The target was ribosome hibernation-promoting factor (HPF/YfiA family) from Gammaproteobacteria.

Target sequence: MQIDIQTRGITLTEELRAHVVRRLQFALSRFQNQTLLITVCLSDVSGNRGEDHRCYLKIRAEGCPDVSIEDTEADLYVAINRAVERAGRMLERQWQRIHNHLNSPFQ

Starting nanobody sequence: QVQLQESGGGLVQAGGSLRLSCVASGRTLSLYIVVWFRQAPGKERKFVAAILDSMTKYAESVKGRFTISRDNAKNTVHLQMNSLKPEDTAVYYCHSNIGTSLKFYWGKGTQVTVSS

In silico complex, binder last:
Amino acid sequence: MQIDIQTRGITLTEELRAHVVRRLQFALSRFQNQTLLITVCLSDVSGNRGEDHRCYLKIRAEGCPDVSIEDTEADLYVAINRAVERAGRMLERQWQRIHNHLNSPFQ
Amino acid sequence: QVQLQESGGGLVQAGGSLRLSCVASGRTLSLYIVVWFRQAPGKERKFVAAILDSMTKYAESVKGRFTISRDNAKNTVHLQMNSLKPEDTAVYYCHSNIGTSLKFYWGKGTQVTVSS
């Protein structure tokens, strides 16, 4: 699992990096035998109406279409958590669809 | 150097129980994800269970029978395996990213054999 974290308008602290990494590792724990290339883009998109933070995720897994998820929330950590969980579910669905006629080795 | 060590494997009759343990040298496991995988002969490693903080996840084939837990006082992660079946026969590995890198570590494995 290779994770690249990019930020725009947000300081990438060690605490924030650790949070992103831990949540991805848990959500994608079923795929740890796979080579996963993950790009995370965290953006402050706040405007006149208040705080908004965006988490964009792209996951490349061998043998699957790329997974792209975007979540925007007032709380950056909520945006991260929701985007990561949605990406994990989407990757699992795509994997199952591709291998539906032959039992998947992943459970 | 970080090392993971599994223990608690053995031979057991179907319907029996075993408790596997995973310990790490020189690092606190409570800060990191711990995943159990198993590998039957001639097959790929399959996900069994994962723990991070209070969050747990299980493969459907073991849900309700296996329980993953953490003992922070002993720096140990356990896999309690109940109602064992012959299809649970495998080498069981603990797996974690102990450290600041994205590098994952594997234990040496512990053999579990369930006879009918």

All structures and binding outcomes described here were computed, and none was measured.

The first round evaluated p.Leu52Phe in the binder's CDR2, and the variant was predicted to bind more weakly than the starting design. Leu52 had rested against Arg22 and Phe26 on a target helix. With phenylalanine, the binder could not be placed reliably. A rigid ring may have been too bulky for the space that leucine filled.

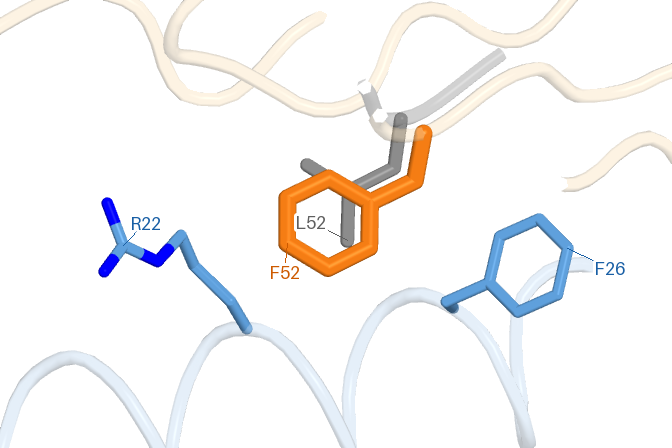
The p.Leu52Phe site with target Arg22 and Phe26, showing the old side chain in gray, the new one in orange and target residues in blue. Here and below, any dashes link polar atoms that lie close in one sampled model; the text follows the consensus of the predictions, so the two can differ.

Against the target, p.Met55Phe in CDR2 made for a worse predicted binder than the starting design. Met55 had also lain against target Phe26, and the variant's binding position was uncertain. Two aromatic rings can pair well, but flexible methionine probably adapted to this surface more easily.

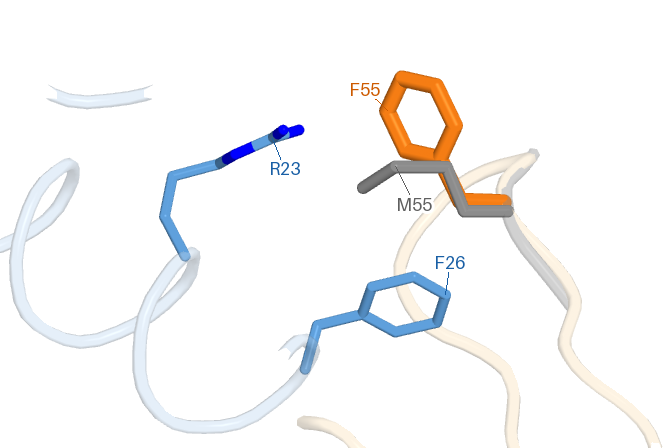
The p.Met55Phe site with target Arg23 and Phe26.

The CDR1 substitution p.Val35Ser was worth a look, because it impaired predicted binding relative to the start. Valine had sat against Ser29 in a target loop, and no dependable complex emerged with serine. The smaller, polar side chain may have given up close packing without finding a hydrogen bond in return.

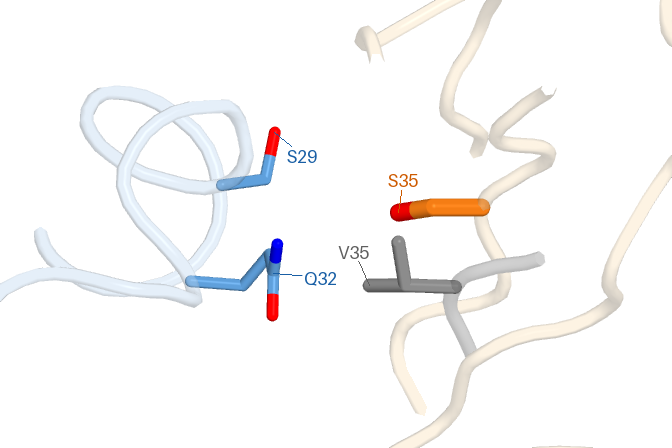
The p.Val35Ser site with target Ser29 and Gln32.

With p.Leu52Ile in CDR2 and p.Asn97Thr in CDR3, predicted binding went far below that of the start. Leu52 had contacted target Arg22 and Phe26, while Asn97 had hydrogen-bonded to target Gln25. Both replacements branch close to the backbone, which could have altered the fit, but their contacts were unresolved and neither could be blamed individually.

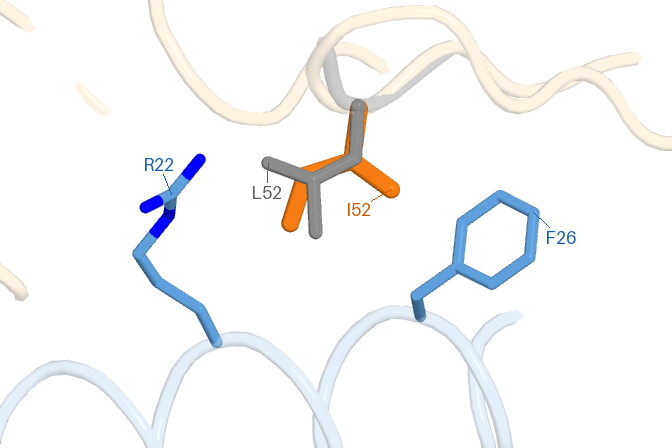
The p.Leu52Ile substitution laid onto the earlier design's pose, with target Arg22 and Phe26.

The binder carrying p.Phe104Leu in CDR3 roughly matched the starting design in predicted binding. Phenylalanine had reached target Met1, Gln25 and Gln32, whereas leucine only grazed Gln32. Meanwhile, binder Asn97 gained packing against target Gln25. Either that compensated or the ring had contributed little. The substitution was not kept.

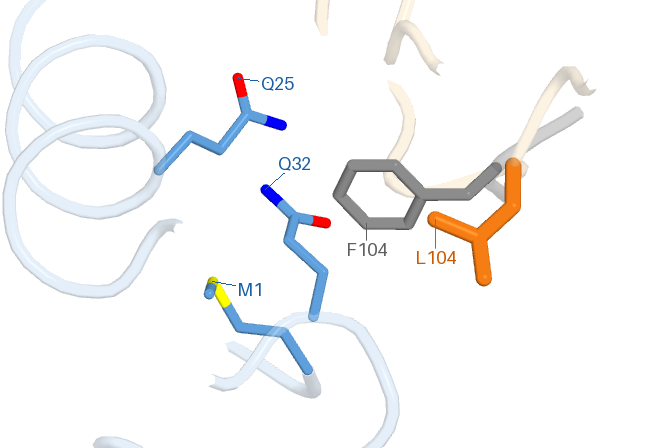
The p.Phe104Leu site with target Met1, Gln25 and Gln32.

The next round evaluated p.Lys57Ile with p.Tyr58Glu, both in CDR2, and this binder was predicted to bind far more weakly than the start. Lys57 had hydrogen-bonded to the target backbone at Phe26 and Ala27 and leaned on Phe26 and Arg30. The backbone of binder Tyr58 had hydrogen-bonded to that same arginine. The variant had no trustworthy placement. Isoleucine's side chain cannot form hydrogen bonds, a plausible cost, but its effect could not be separated from the glutamate's.

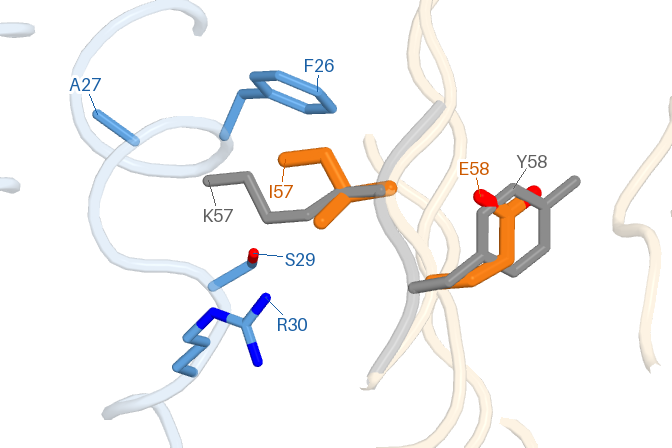
The p.Lys57Ile and p.Tyr58Glu substitutions laid onto the earlier design's pose, with target Phe26, Ala27, Ser29 and Arg30.

Against the target, p.Ile33Leu in CDR1 together with p.Lys57Leu made for a much worse predicted binder than the start. Ile33 had nestled against target Gln25 and Phe26, and where the leucines would sit remained unclear. Altered shape at binder position 33, loss of lysine's hydrogen bonds, or both could have been responsible.

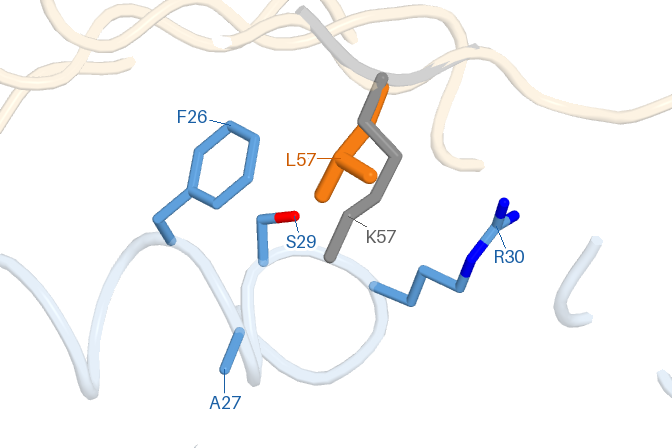
The p.Lys57Leu substitution laid onto the earlier design's pose, with target Phe26, Ala27, Ser29 and Arg30.

The CDR2 substitution p.Asp53Gln merited attention, because it weakened predicted binding compared with the start. Asp53 had formed a salt bridge with target Arg22, which neutral glutamine cannot reproduce. Although the new complex was uncertain, this single change suggested that the charge pair mattered.

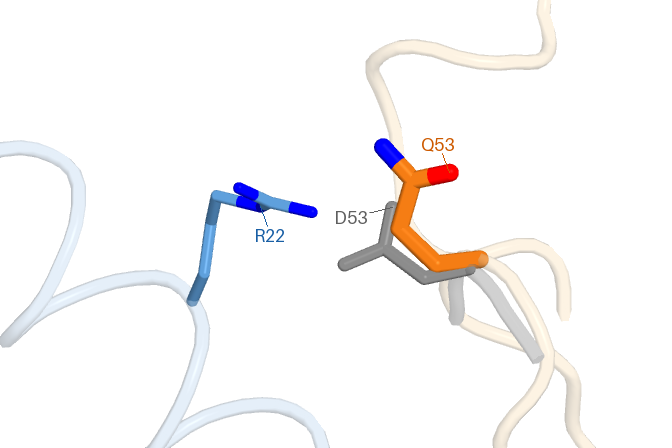
The p.Asp53Gln substitution laid onto the earlier design's pose, with target Arg22.

With p.Lys57Tyr and p.Phe104Trp, predicted binding went down from the starting level. Large aromatic groups replaced both the lysine that had bonded to the target backbone and the ring beside target Met1, Gln25 and Gln32. Crowding was possible at either site, but there was no reliable structure to show it.

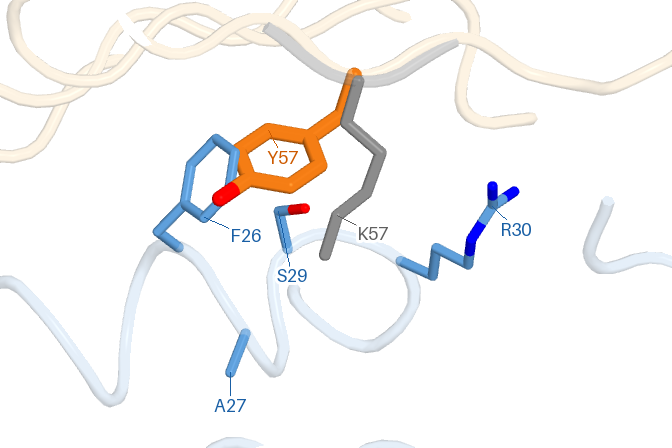
The p.Lys57Tyr substitution laid onto the earlier design's pose, with target Phe26, Ala27, Ser29 and Arg30.

The binder carrying p.Leu31Gln in CDR1 and p.Ala50Tyr in CDR2 was predicted to underperform the start by a wide margin. Leu31 had only brushed target Arg22, as had Ala50 with target Phe26 and Ser29. Light contact need not mean spare room, and tyrosine may not have fitted where alanine did. The paired change and an unsettled binding position left that a guess.

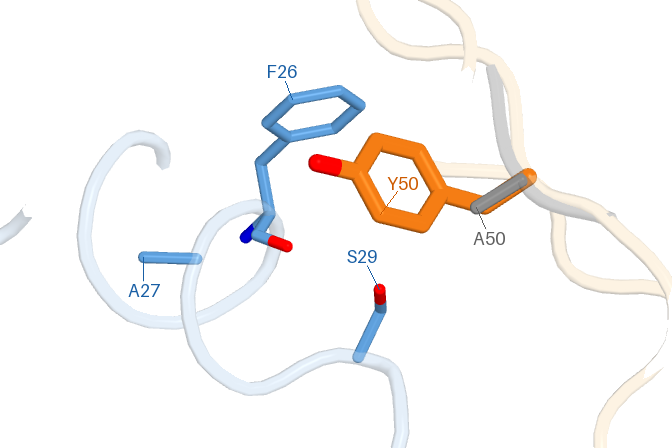
The p.Ala50Tyr substitution laid onto the earlier design's pose, with target Phe26, Ala27 and Ser29.

Another round evaluated p.Val35Tyr with p.Phe104Asp, and this binder was expected to bind more weakly than the start. A large ring replaced the valine beside target Ser29, and a short acid replaced the ring beside target Met1, Gln25 and Gln32. The new contacts could not be established, though excess bulk or a partly buried charge might have explained the loss.

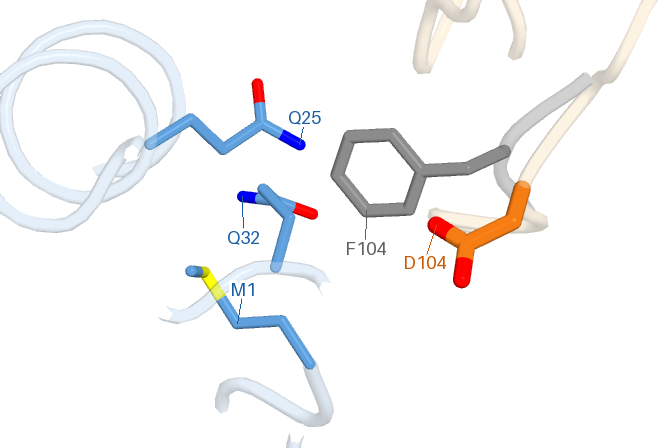
The p.Phe104Asp site with target Met1, Gln25 and Gln32.

Against the target, p.Ile33Leu with p.Lys57Met made for a far worse predicted binder than the start. No convincing complex was obtained. Methionine approximates lysine's shape but lacks the amino group that had bonded to the target backbone at Phe26 and Ala27. Because p.Ile33Leu had also accompanied p.Lys57Leu, it remained a possible cause of both losses.

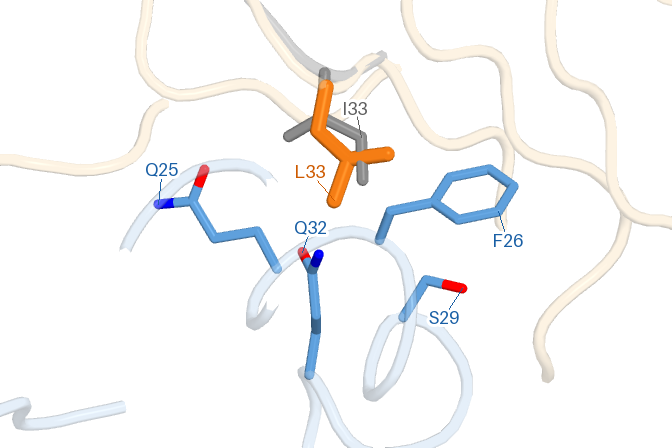
The p.Ile33Leu substitution laid onto the earlier design's pose, with target Gln25, Phe26, Ser29 and Gln32.

The pairing of p.Leu52Val and p.Lys57Tyr was worth examining, because it greatly impaired predicted binding, leaving the start as the best design so far. Both original residues had touched target Phe26, and the variant could not be positioned with confidence. Valine may have fallen short of the target helix while tyrosine disrupted lysine's hydrogen bonds, but neither effect was isolated.

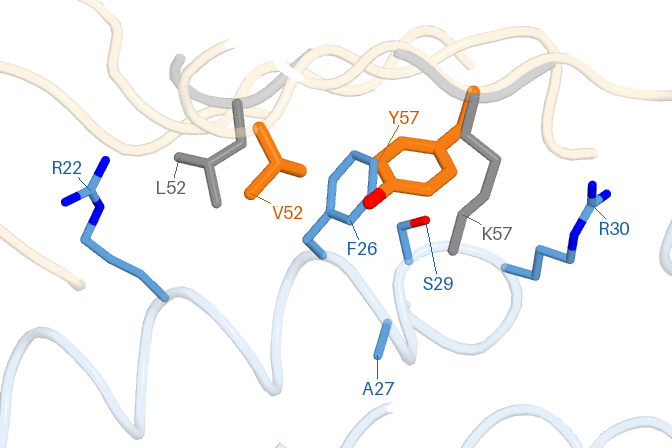
The p.Leu52Val and p.Lys57Tyr substitutions laid onto the earlier design's pose, with target Arg22, Phe26, Ala27, Ser29 and Arg30.

With p.Val35Ile, predicted binding went up from the starting level, and this variant became the best design so far. Isoleucine lay against target Ser29 just as valine had, so the contacts alone did not explain the gain. One extra carbon may have filled the space more snugly. That reading fitted the losses with small, polar serine and, less directly, with the pair containing bulky tyrosine.

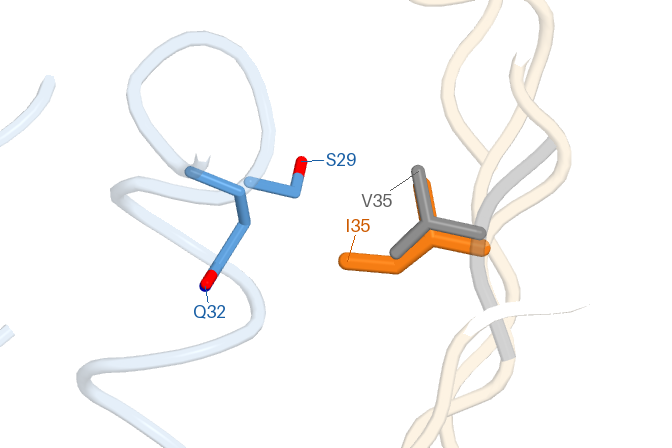
The p.Val35Ile site with target Ser29 and Gln32.

The binder carrying p.Lys57Asp in CDR2 and p.Thr100Arg in CDR3, added to p.Val35Ile, was predicted to outperform the best design so far, and both substitutions were kept. In the preceding design, Lys57 had formed a salt bridge with target Glu92 alongside its hydrogen bonds to the target backbone. Aspartate gave these up, stayed against target Phe26 and formed a salt bridge with target Arg30. This suggested that lysine's bonds could be traded for another charge pair, which isoleucine, leucine, methionine and tyrosine could not offer. Binder position 100 had no consistent target contact before or after, but a contribution from arginine could not be excluded.

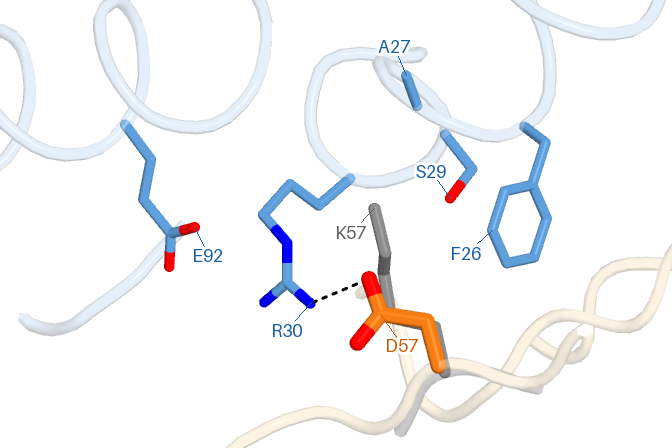
The p.Lys57Asp site with target Phe26, Ala27, Ser29, Arg30 and Glu92.

The following round evaluated p.Ile33Ala with p.Asn97Ile. This binder was predicted to bind more strongly than the best design so far, and both were retained. Ala33 stayed against target Gln25 and Phe26, and its backbone gained a hydrogen bond to Gln25. Ile97 replaced asparagine's hydrogen bond to that glutamine with packing. Elsewhere, the backbone of binder Leu31 bonded to target Arg22 and binder Tyr32 settled against target Val21 and Arg22, while binder Phe104 lost touch with target Gln25. Alanine may have let CDR1 approach the helix more closely than isoleucine or leucine allowed, although the gain belonged to the pair.

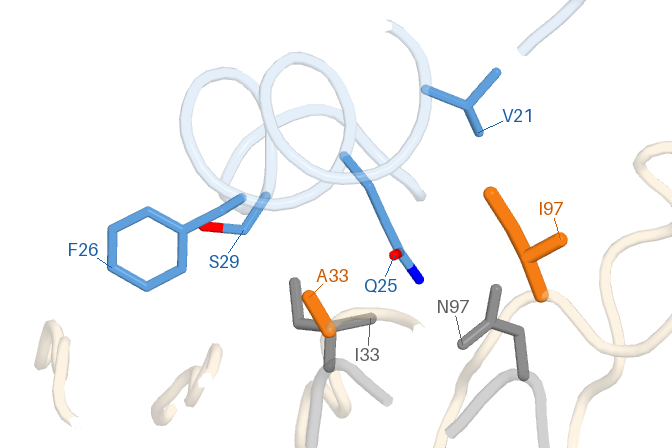
The p.Ile33Ala and p.Asn97Ile sites with target Val21, Gln25, Phe26 and Ser29.

That design was the best overall, combining p.Ile33Ala, p.Val35Ile, p.Lys57Asp, p.Asn97Ile and p.Thr100Arg. It was predicted to bind far better than the start, with a confidently modelled interface.

Final sequence: QVQLQESGGGLVQAGGSLRLSCVASGRTLSLYAVIWFRQAPGKERKFVAAILDSMTDYAESVKGRFTISRDNAKNTVHLQMNSLKPEDTAVYYCHSIIGRSLKFYWGKGTQVTVSS

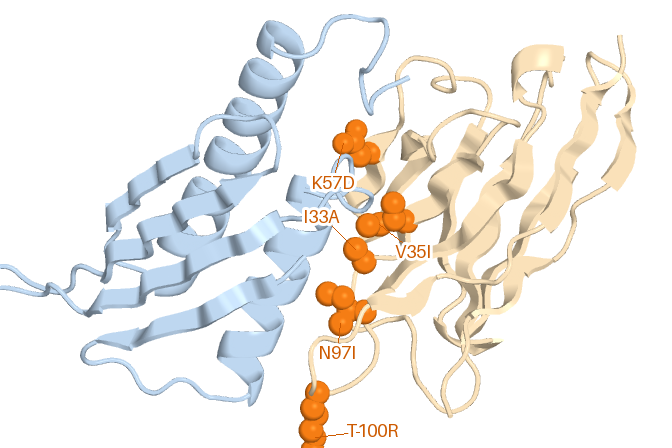
The whole final complex, with the target in pale blue, the binder in pale orange and side chains that differ from the start as orange spheres.

Overall, the predictions favored a binder that fitted closely around target Phe26 and offered an acid to the arginines on either side. Binder Ala33, Ala50, Leu52, Met55 and Asp57 surrounded the ring, while Asp53 paired with target Arg22 and Asp57 with target Arg30. A small residue at binder position 33 together with isoleucine at 97 suited target Gln25, and a medium, nonpolar isoleucine at 35 suited target Ser29. Binder Phe37, Phe47 and His95 also met the target loop from Ser29 to Gln32, but were never varied. Position 104 of the binder tolerated leucine.

The predictions argued against phenylalanine at binder positions 52 or 55, serine at 35 and a neutral replacement for Asp53. On evidence from paired substitutions only, they also disfavored isoleucine or valine at 52, tyrosine at 35 or 50, and nonpolar or aromatic side chains at 57.